Scientist: The target is a DUF5615 family PIN-like protein from Actinomycetota: MRLFIDEHYPLEIARELRERDHDVASAIERDDLASSDDSFIFDRLQAERRAIMTNNHRDWRPLCADAIQAGEDHYGLILTADRTLARTRSNIRRFVELLDALFAANPAEDALVNHERWLP
The starting antibody Fv is: VH: EVQLVESGGALVQPGRSLRLSCAASGFTFGNPSSHWVRQAPGKGLEWVSGINYDGSNTGYADSVKGRFTISRDNAKNSLYLQVNSLRAEDTALYYCVKVLLGDPGDPYFQNLFAYWGQGTLVTVSS VL: DIVMTQFPLSLPVTPGEPASISCRSSQSLDEDDDYGSLDWYLQKPGQSPQLLIYLDSHRVSGVPDRFSGSGSGTDFTLKISRVEAEDVGVYYCMQDDEPPTFGQGTRLEIK

The two are predicted to dock like this:
Amino acid sequence: MRLFIDEHYPLEIARELRERDHDVASAIERDDLASSDDSFIFDRLQAERRAIMTNNHRDWRPLCADAIQAGEDHYGLILTADRTLARTRSNIRRFVELLDALFAANPAEDALVNHERWLP
Amino acid sequence: EVQLVESGGALVQPGRSLRLSCAASGFTFGNPSSHWVRQAPGKGLEWVSGINYDGSNTGYADSVKGRFTISRDNAKNSLYLQVNSLRAEDTALYYCVKVLLGDPGDPYFQNLFAYWGQGTLVTVSS
Amino acid sequence: DIVMTQFPLSLPVTPGEPASISCRSSQSLDEDDDYGSLDWYLQKPGQSPQLLIYLDSHRVSGVPDRFSGSGSGTDFTLKISRVEAEDVGVYYCMQDDEPPTFGQGTRLEIK
Repeated sequence: MRLFIDEHYPLEIARELRERDHDVASAIERDDLASSDDSFIFDRLQAERRAIMTNNHRDWRPLCADAIQAGEDHYGLILTADRTLARTRSNIRRFVELLDALFAANPAEDALVNHERWLP
Repeated sequence: EVQLVESGGALVQPGRSLRLSCAASGFTFGNPSSHWVRQAPGKGLEWVSGINYDGSNTGYADSVKGRFTISRDNAKNSLYLQVNSLRAEDTALYYCVKVLLGDPGDPYFQNLFAYWGQGTLVTVSS
Repeated sequence: DIVMTQFPLSLPVTPGEPASISCRSSQSLDEDDDYGSLDWYLQKPGQSPQLLIYLDSHRVSGVPDRFSGSGSGTDFTLKISRVEAEDVGVYYCMQDDEPPTFGQGTRLEIK
């Protein structure tokens, strides 16, 4: 599994996951994606074969749905909500532990193809 | 092309049990979250039960909790609903349903019911 | 459970004219975390339901653009800008926040 974390999560989550040898990119670190719309970002992340973590299901679920209906794949959508897993600094460890376990259970690059997963 | 085919509906007396089945084919990847939705004659739609991709998370409408059990067999691409202690109000056409976006992980939540079978009729009558 | 109430229950329409179907939830669907959303289904005569619109206003691929969804909070609307004969059937709204619940349906008919 290869992961992309959107800009609304603490950067430390991606950094700690990389220290554990996971392939994780963060929007915060991706200047090449800055100021791009979600459709462009989505297409680029498909080319990179990355699952996408976001709390913005309203913008990202339609992109995944359109891909599936066009007979194309997406490499996974991981969703979080603040009421159950807030994107605060106090939760960085909890995010890292949940995602570390998700990586361990899903080592294949295509493990989350066409899947949505809600954390926790 | 996605296809869902239900079976196992019958005319039965109150208190009896049935096992409904759904055979699925044509999905490209994954084992999408799967659901049962029913429609009583001349009535609207009612969500009955759902199950996530590996069966680790299940959900039930309050009207069927304790009587109905959802299960899946991914090796056979099959979904099941064991319907026990049937009542007159369980009379309905039971649809097998799968979500568009693979598996949201929680069958109570975020369901895009994109793929529907033809339904299997359960009639509960004395 | 969230109760979904549809208006009208029966909607006779002249072909080529607009139609509007309302759906009201017993509680707001856009609370702080905004998990709830509204979907629209059409059940044509003798057929299984089909998903038309999800996330309040997003059309499923292949659904004509004469269908539009709008609304927020407790009040949602499906509009058909020009009704065609193939649009007849029963329209259901559904909310997808724990557990899924459907409206009672609106029967659209050609008069």

Colleague: All structures and binding effects here are predicted from modelled interfaces, not measured.

Scientist: Numbering each chain sequentially, with H: for heavy, L: for light and no prefix for the target, what does H:p.Leu101Tyr/H:p.Gly102Gln do?

Colleague: Predicted affinity falls sharply. In CDR-H3, H:Leu101 rests against Arg61, Cys64 and Ala65 and shares a backbone hydrogen bond with Glu116, while H:Gly102 grazes Asn114 and His115. The mutant has no reliable pose, so crowding is only a guess.

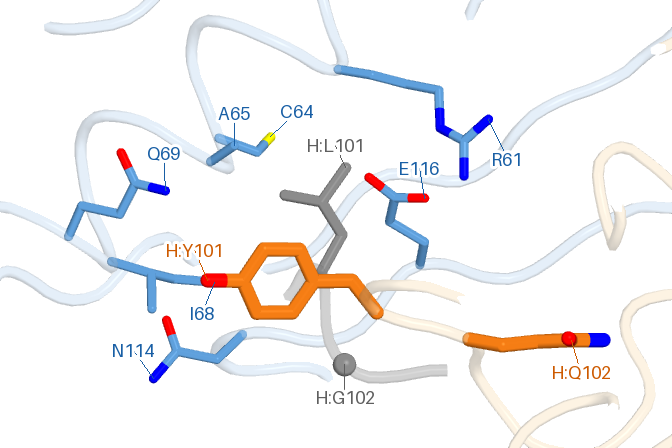
H:p.Leu101Tyr/H:p.Gly102Gln near Arg61, Cys64 and Glu116, with old side chains gray, new ones orange and target residues blue. Throughout, dashed lines are the polar contacts of just the one model drawn; some don't hold up in repeat predictions, and the text doesn't count them.

Scientist: And L:p.Tyr35Trp/L:p.Ser37Ala, in CDR-L1?

Colleague: It is predicted to be neutral. The larger ring keeps Ala81 but trades Arg83 and Trp118 for Thr84, and alanine drops a faint Arg58 contact. A new salt bridge from L:Glu31 to Arg83 may offset the losses. The starting design remains the reference.

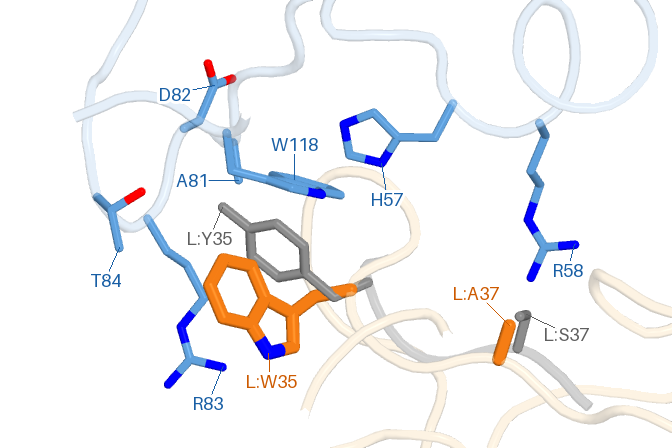
L:p.Tyr35Trp/L:p.Ser37Ala near Arg58, Ala81 and Thr84.

Scientist: What about H:p.Leu100Ala/L:p.Leu55Tyr?

Colleague: The modelled interaction gets much weaker. H:Leu100 normally touches Ala65, and L:Leu55 in CDR-L2 lies against Arg58 and Pro62. Shrinking one or enlarging the other could spoil the fit, but the mutant's placement is uncertain.

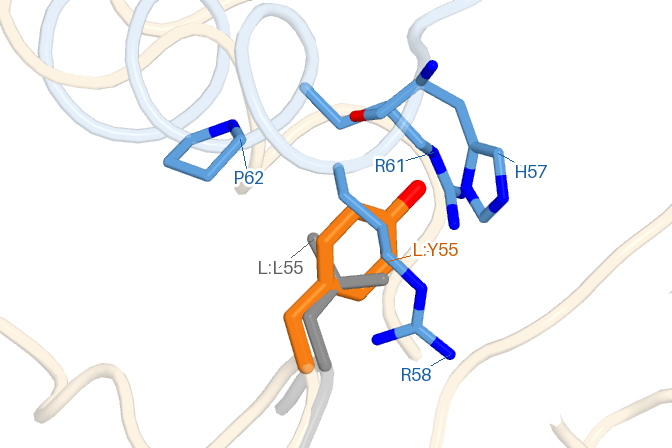
L:p.Leu55Tyr laid onto the earlier pose, near Arg58 and Pro62.

Scientist: How does H:p.Leu100Tyr/L:p.Tyr54His fare?

Colleague: Predicted affinity is far lower. A bulky ring replaces the leucine beside Ala65, and a smaller, more polar one replaces the framework tyrosine against Pro62. No dependable pose emerges, and either could be responsible.

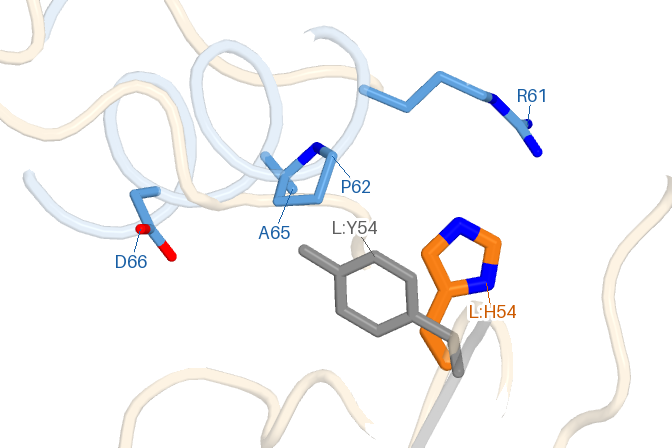
L:p.Tyr54His laid onto the earlier pose, near Pro62 and Ala65.

Scientist: And H:p.Leu100Phe/H:p.Gly102Gln?

Colleague: It is predicted to be strongly deleterious, with no settled pose. The loop may lack room for a ring near Ala65, or need glycine's flexibility near Asn114.

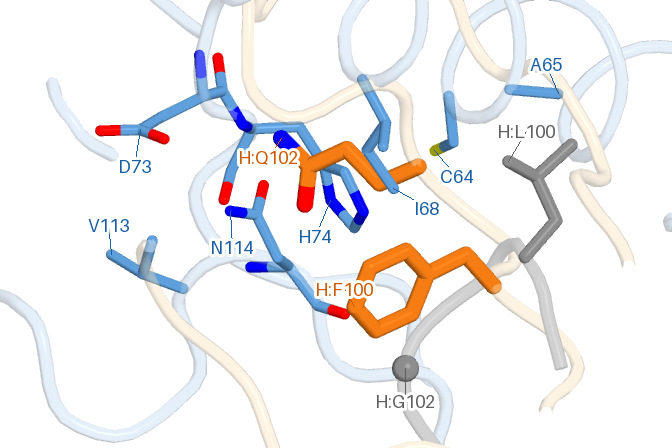
H:p.Leu100Phe/H:p.Gly102Gln laid onto the earlier pose, near Ala65 and Asn114.

Scientist: What happens with H:p.Asp103Arg/L:p.Tyr35Ile?

Colleague: Predicted affinity falls steeply. H:Asp103 skims His115, Glu116 and Arg117, while L:Tyr35 covers Ala81, Arg83 and Trp118. Repulsion from Arg117 or lost aromatic packing might matter, though the new contacts cannot be assigned.

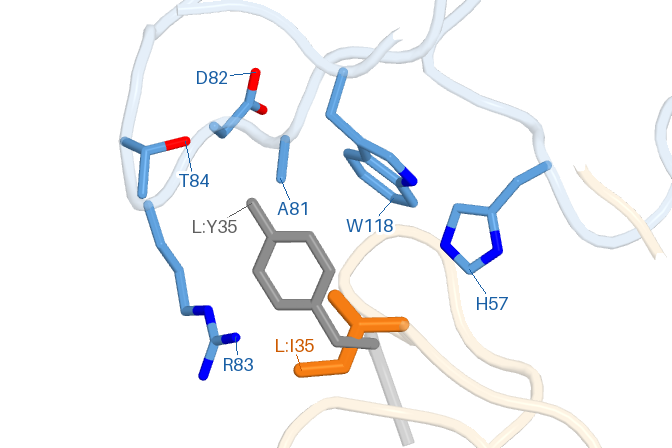
L:p.Tyr35Ile near Ala81, Arg83 and Trp118.

Scientist: And with H:p.Leu101Ile/L:p.Ser37Pro?

Colleague: That is predicted to impair binding severely, leaving no trustworthy pose. Isoleucine branches close to the backbone that bonds with Glu116, and proline constrains CDR-L1 near Arg58, so either might distort its loop.

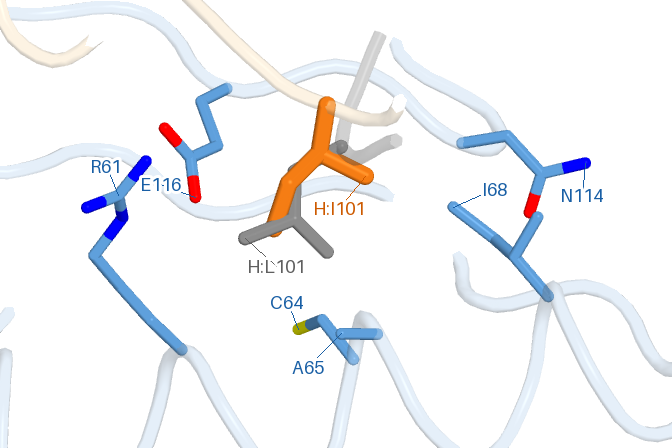
H:p.Leu101Ile near Arg61, Cys64 and Glu116.

Scientist: What about L:p.Asp34Val/L:p.Ser37Phe?

Colleague: Predicted affinity rises, and this mutant becomes the reference. Where serine only brushes Arg58, phenylalanine lies against His57, Arg58, Arg61 and Pro62. Valine loses aspartate's backbone hydrogen bond to His57. The pose shifts, and Arg58 gains a hydrogen bond from the L:Leu29 backbone and a salt bridge with L:Asp30. The ring plausibly fills unused space, although neither substitution is tested alone.

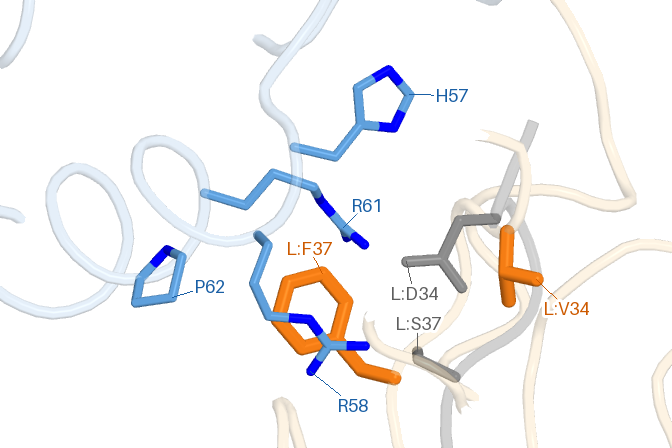
L:p.Asp34Val/L:p.Ser37Phe near His57, Arg58, Arg61 and Pro62.

Scientist: How does H:p.Gly102Ser/L:p.Asp97Pro compare?

Colleague: Its predicted affinity is lower. Serine adds only a glancing contact with Glu116, while proline removes the CDR-L3 salt bridge to Arg83. L:Asp33 and L:Tyr35 also lose contacts with Arg83, suggesting that releasing this arginine is costly.

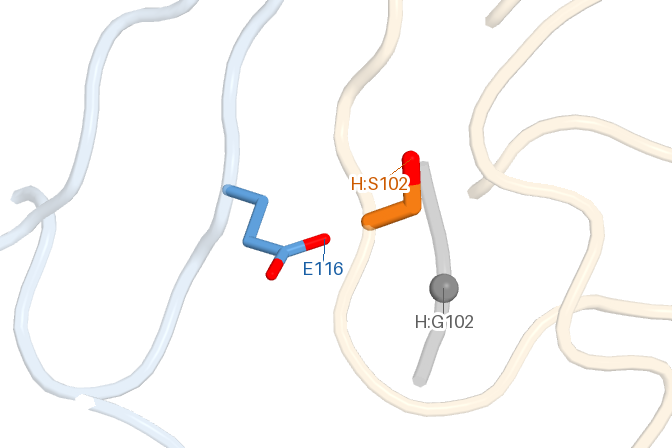
H:p.Gly102Ser near Glu116.

Scientist: And L:p.Asp56Met/L:p.His58Asn, in CDR-L2?

Colleague: The modelled interaction gets far weaker. In the reference, L:Asp56 pairs with Arg58, while L:His58 touches Pro62 and hydrogen-bonds to Asp66. Methionine cannot keep that salt bridge, a possible cause, but the mutant cannot be placed reliably.

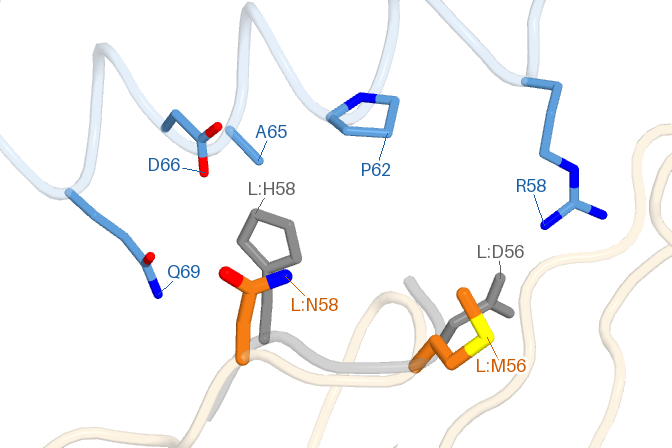
L:p.Asp56Met/L:p.His58Asn laid onto the earlier pose, near Arg58, Pro62 and Asp66.

Scientist: What does H:p.Pro104Arg/H:p.Gly105Asp do in CDR-H3?

Colleague: It is predicted to improve binding and becomes the reference. Proline scarcely reaches Glu116 and Arg117, and glycine makes no lasting contact. H:Arg104 hydrogen-bonds to Asn106 and the Ala111 backbone, lies along Leu112 and His115, and pairs backbone to backbone with Glu116. H:Asp105 forms a salt bridge with Arg117. The pose shifts, and these gains around the target's strand apparently outweigh losing the L:Leu29 and L:Asp30 links to Arg58.

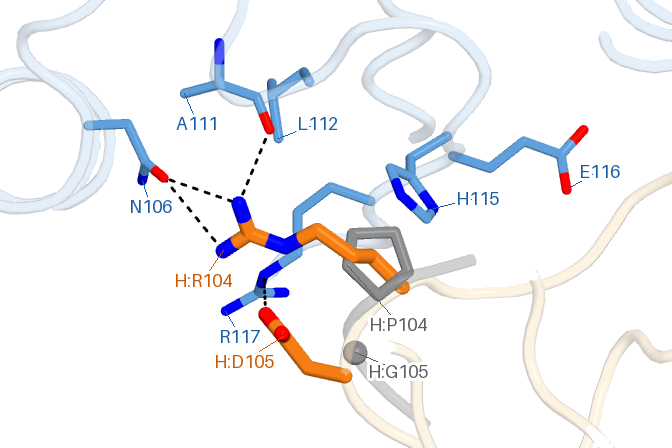
H:p.Pro104Arg/H:p.Gly105Asp near Asn106, Glu116 and Arg117, with the old binder laid onto the new pose.

Scientist: How about H:p.Leu101Arg/L:p.Ser61Asn?

Colleague: Predicted affinity is much lower. Leucine's packing against Arg61, Cys64, Ala65 and Glu116 disappears, as do the CDR-L2 serine's faint contacts with Asp66 and Gln69. The antibody sits differently, with neither new residue steadily engaged. A positive charge probably suits this partly nonpolar patch beside Arg61 poorly.

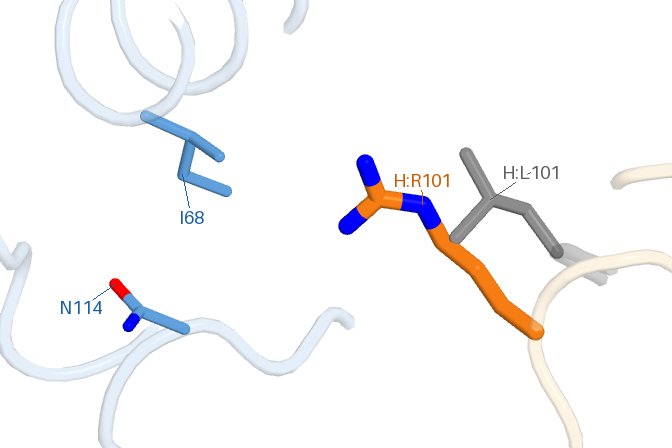
H:p.Leu101Arg with Ile68 and Asn114, the old binder laid onto the new pose.

Scientist: And H:p.Gln110Lys/L:p.Asp30Gln?

Colleague: The modelled interaction gets stronger, making this the reference. In CDR-H3, lysine keeps the backbone hydrogen bond to Arg61 and the packing against Trp118, but loses glutamine's other bond to Arg61. L:Gln30 just reaches Arg58, where aspartate now has no stable contact, and H:Asp105 adds packing against Arg117. These small changes don't clearly explain the gain.

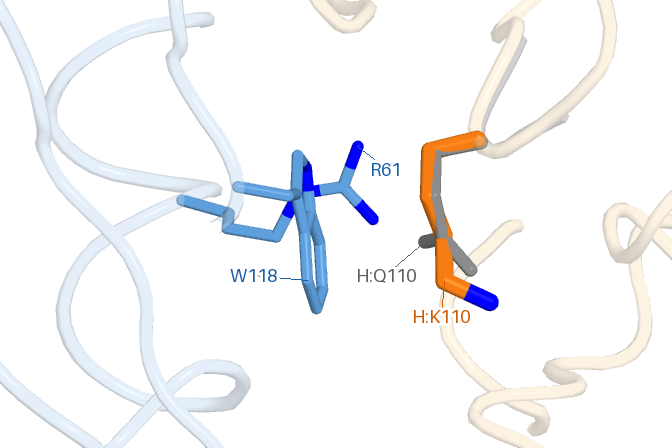
H:p.Gln110Lys near Arg61 and Trp118.

Scientist: What about H:p.Asp103Lys/L:p.Asp32Gln?

Colleague: It is predicted to be highly deleterious. In the reference, H:Asp103 forms a salt bridge with Arg117 and holds Trp118 through packing and a hydrogen bond to its backbone. L:Asp32 grips Arg83 through a salt bridge, packing and a backbone hydrogen bond. In the shifted pose, lysine rests on His115 and glutamine merely grazes Asp82. Losing both charge pairs is the likely cause.

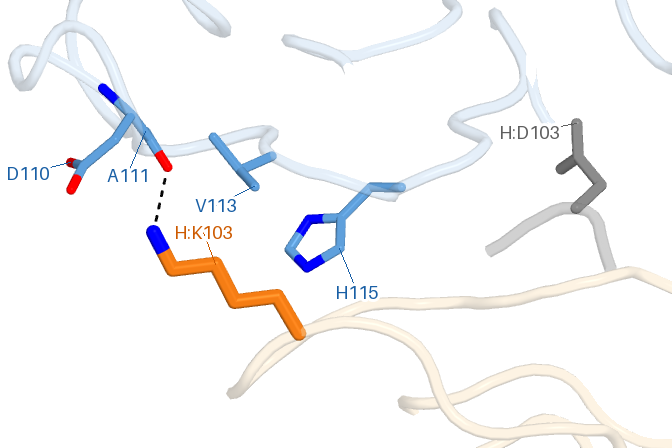
H:p.Asp103Lys near Val113 and His115, with the old binder laid onto the new pose.

Scientist: Which design is best overall?

Colleague: The one carrying L:p.Asp34Val/L:p.Ser37Phe, H:p.Pro104Arg/H:p.Gly105Asp and H:p.Gln110Lys/L:p.Asp30Gln. Its predicted affinity is far higher than the starting design's, and its interface is modelled with confidence. Its sequence is: VH: EVQLVESGGALVQPGRSLRLSCAASGFTFGNPSSHWVRQAPGKGLEWVSGINYDGSNTGYADSVKGRFTISRDNAKNSLYLQVNSLRAEDTALYYCVKVLLGDRDDPYFKNLFAYWGQGTLVTVSS VL: DIVMTQFPLSLPVTPGEPASISCRSSQSLQEDDVYGFLDWYLQKPGQSPQLLIYLDSHRVSGVPDRFSGSGSGTDFTLKISRVEAEDVGVYYCMQDDEPPTFGQGTRLEIK

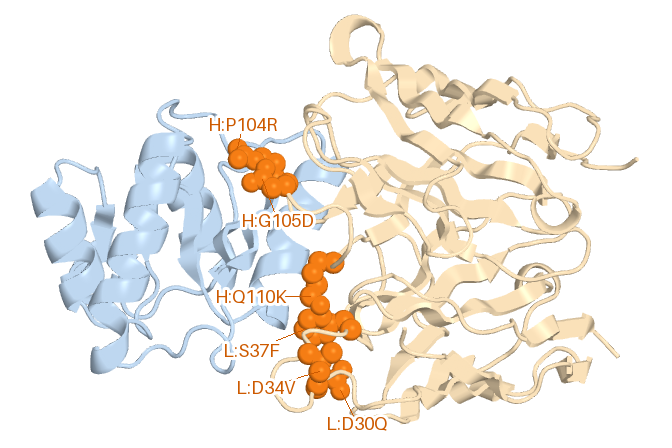
The final complex, target pale blue and binder pale orange, with side chains that differ from the start as orange spheres.

Scientist: So what does this target want from a binder?

Colleague: The substitutions come in pairs, so individual preferences are inferred. The predictions favor acids facing the target's arginines: L:Asp56 at Arg58, L:Asp32 at Arg83, and H:Asp103 and H:Asp105 at Arg117. Along the helical surface from His57 to Gln69, they favor leucines at H:100, H:101 and L:55, with rings at L:Phe37, L:Tyr54 and L:His58. At the strand, they favor the long, hydrogen-bonding H:Arg104, the small H:Gly102 beside Glu116, and packing around Trp118 from H:Phe109, H:Lys110 and L:Tyr35. They disfavor removing those acids or L:Asp97, replacing those leucines, enlarging H:Gly102, and putting proline at L:37 or L:97.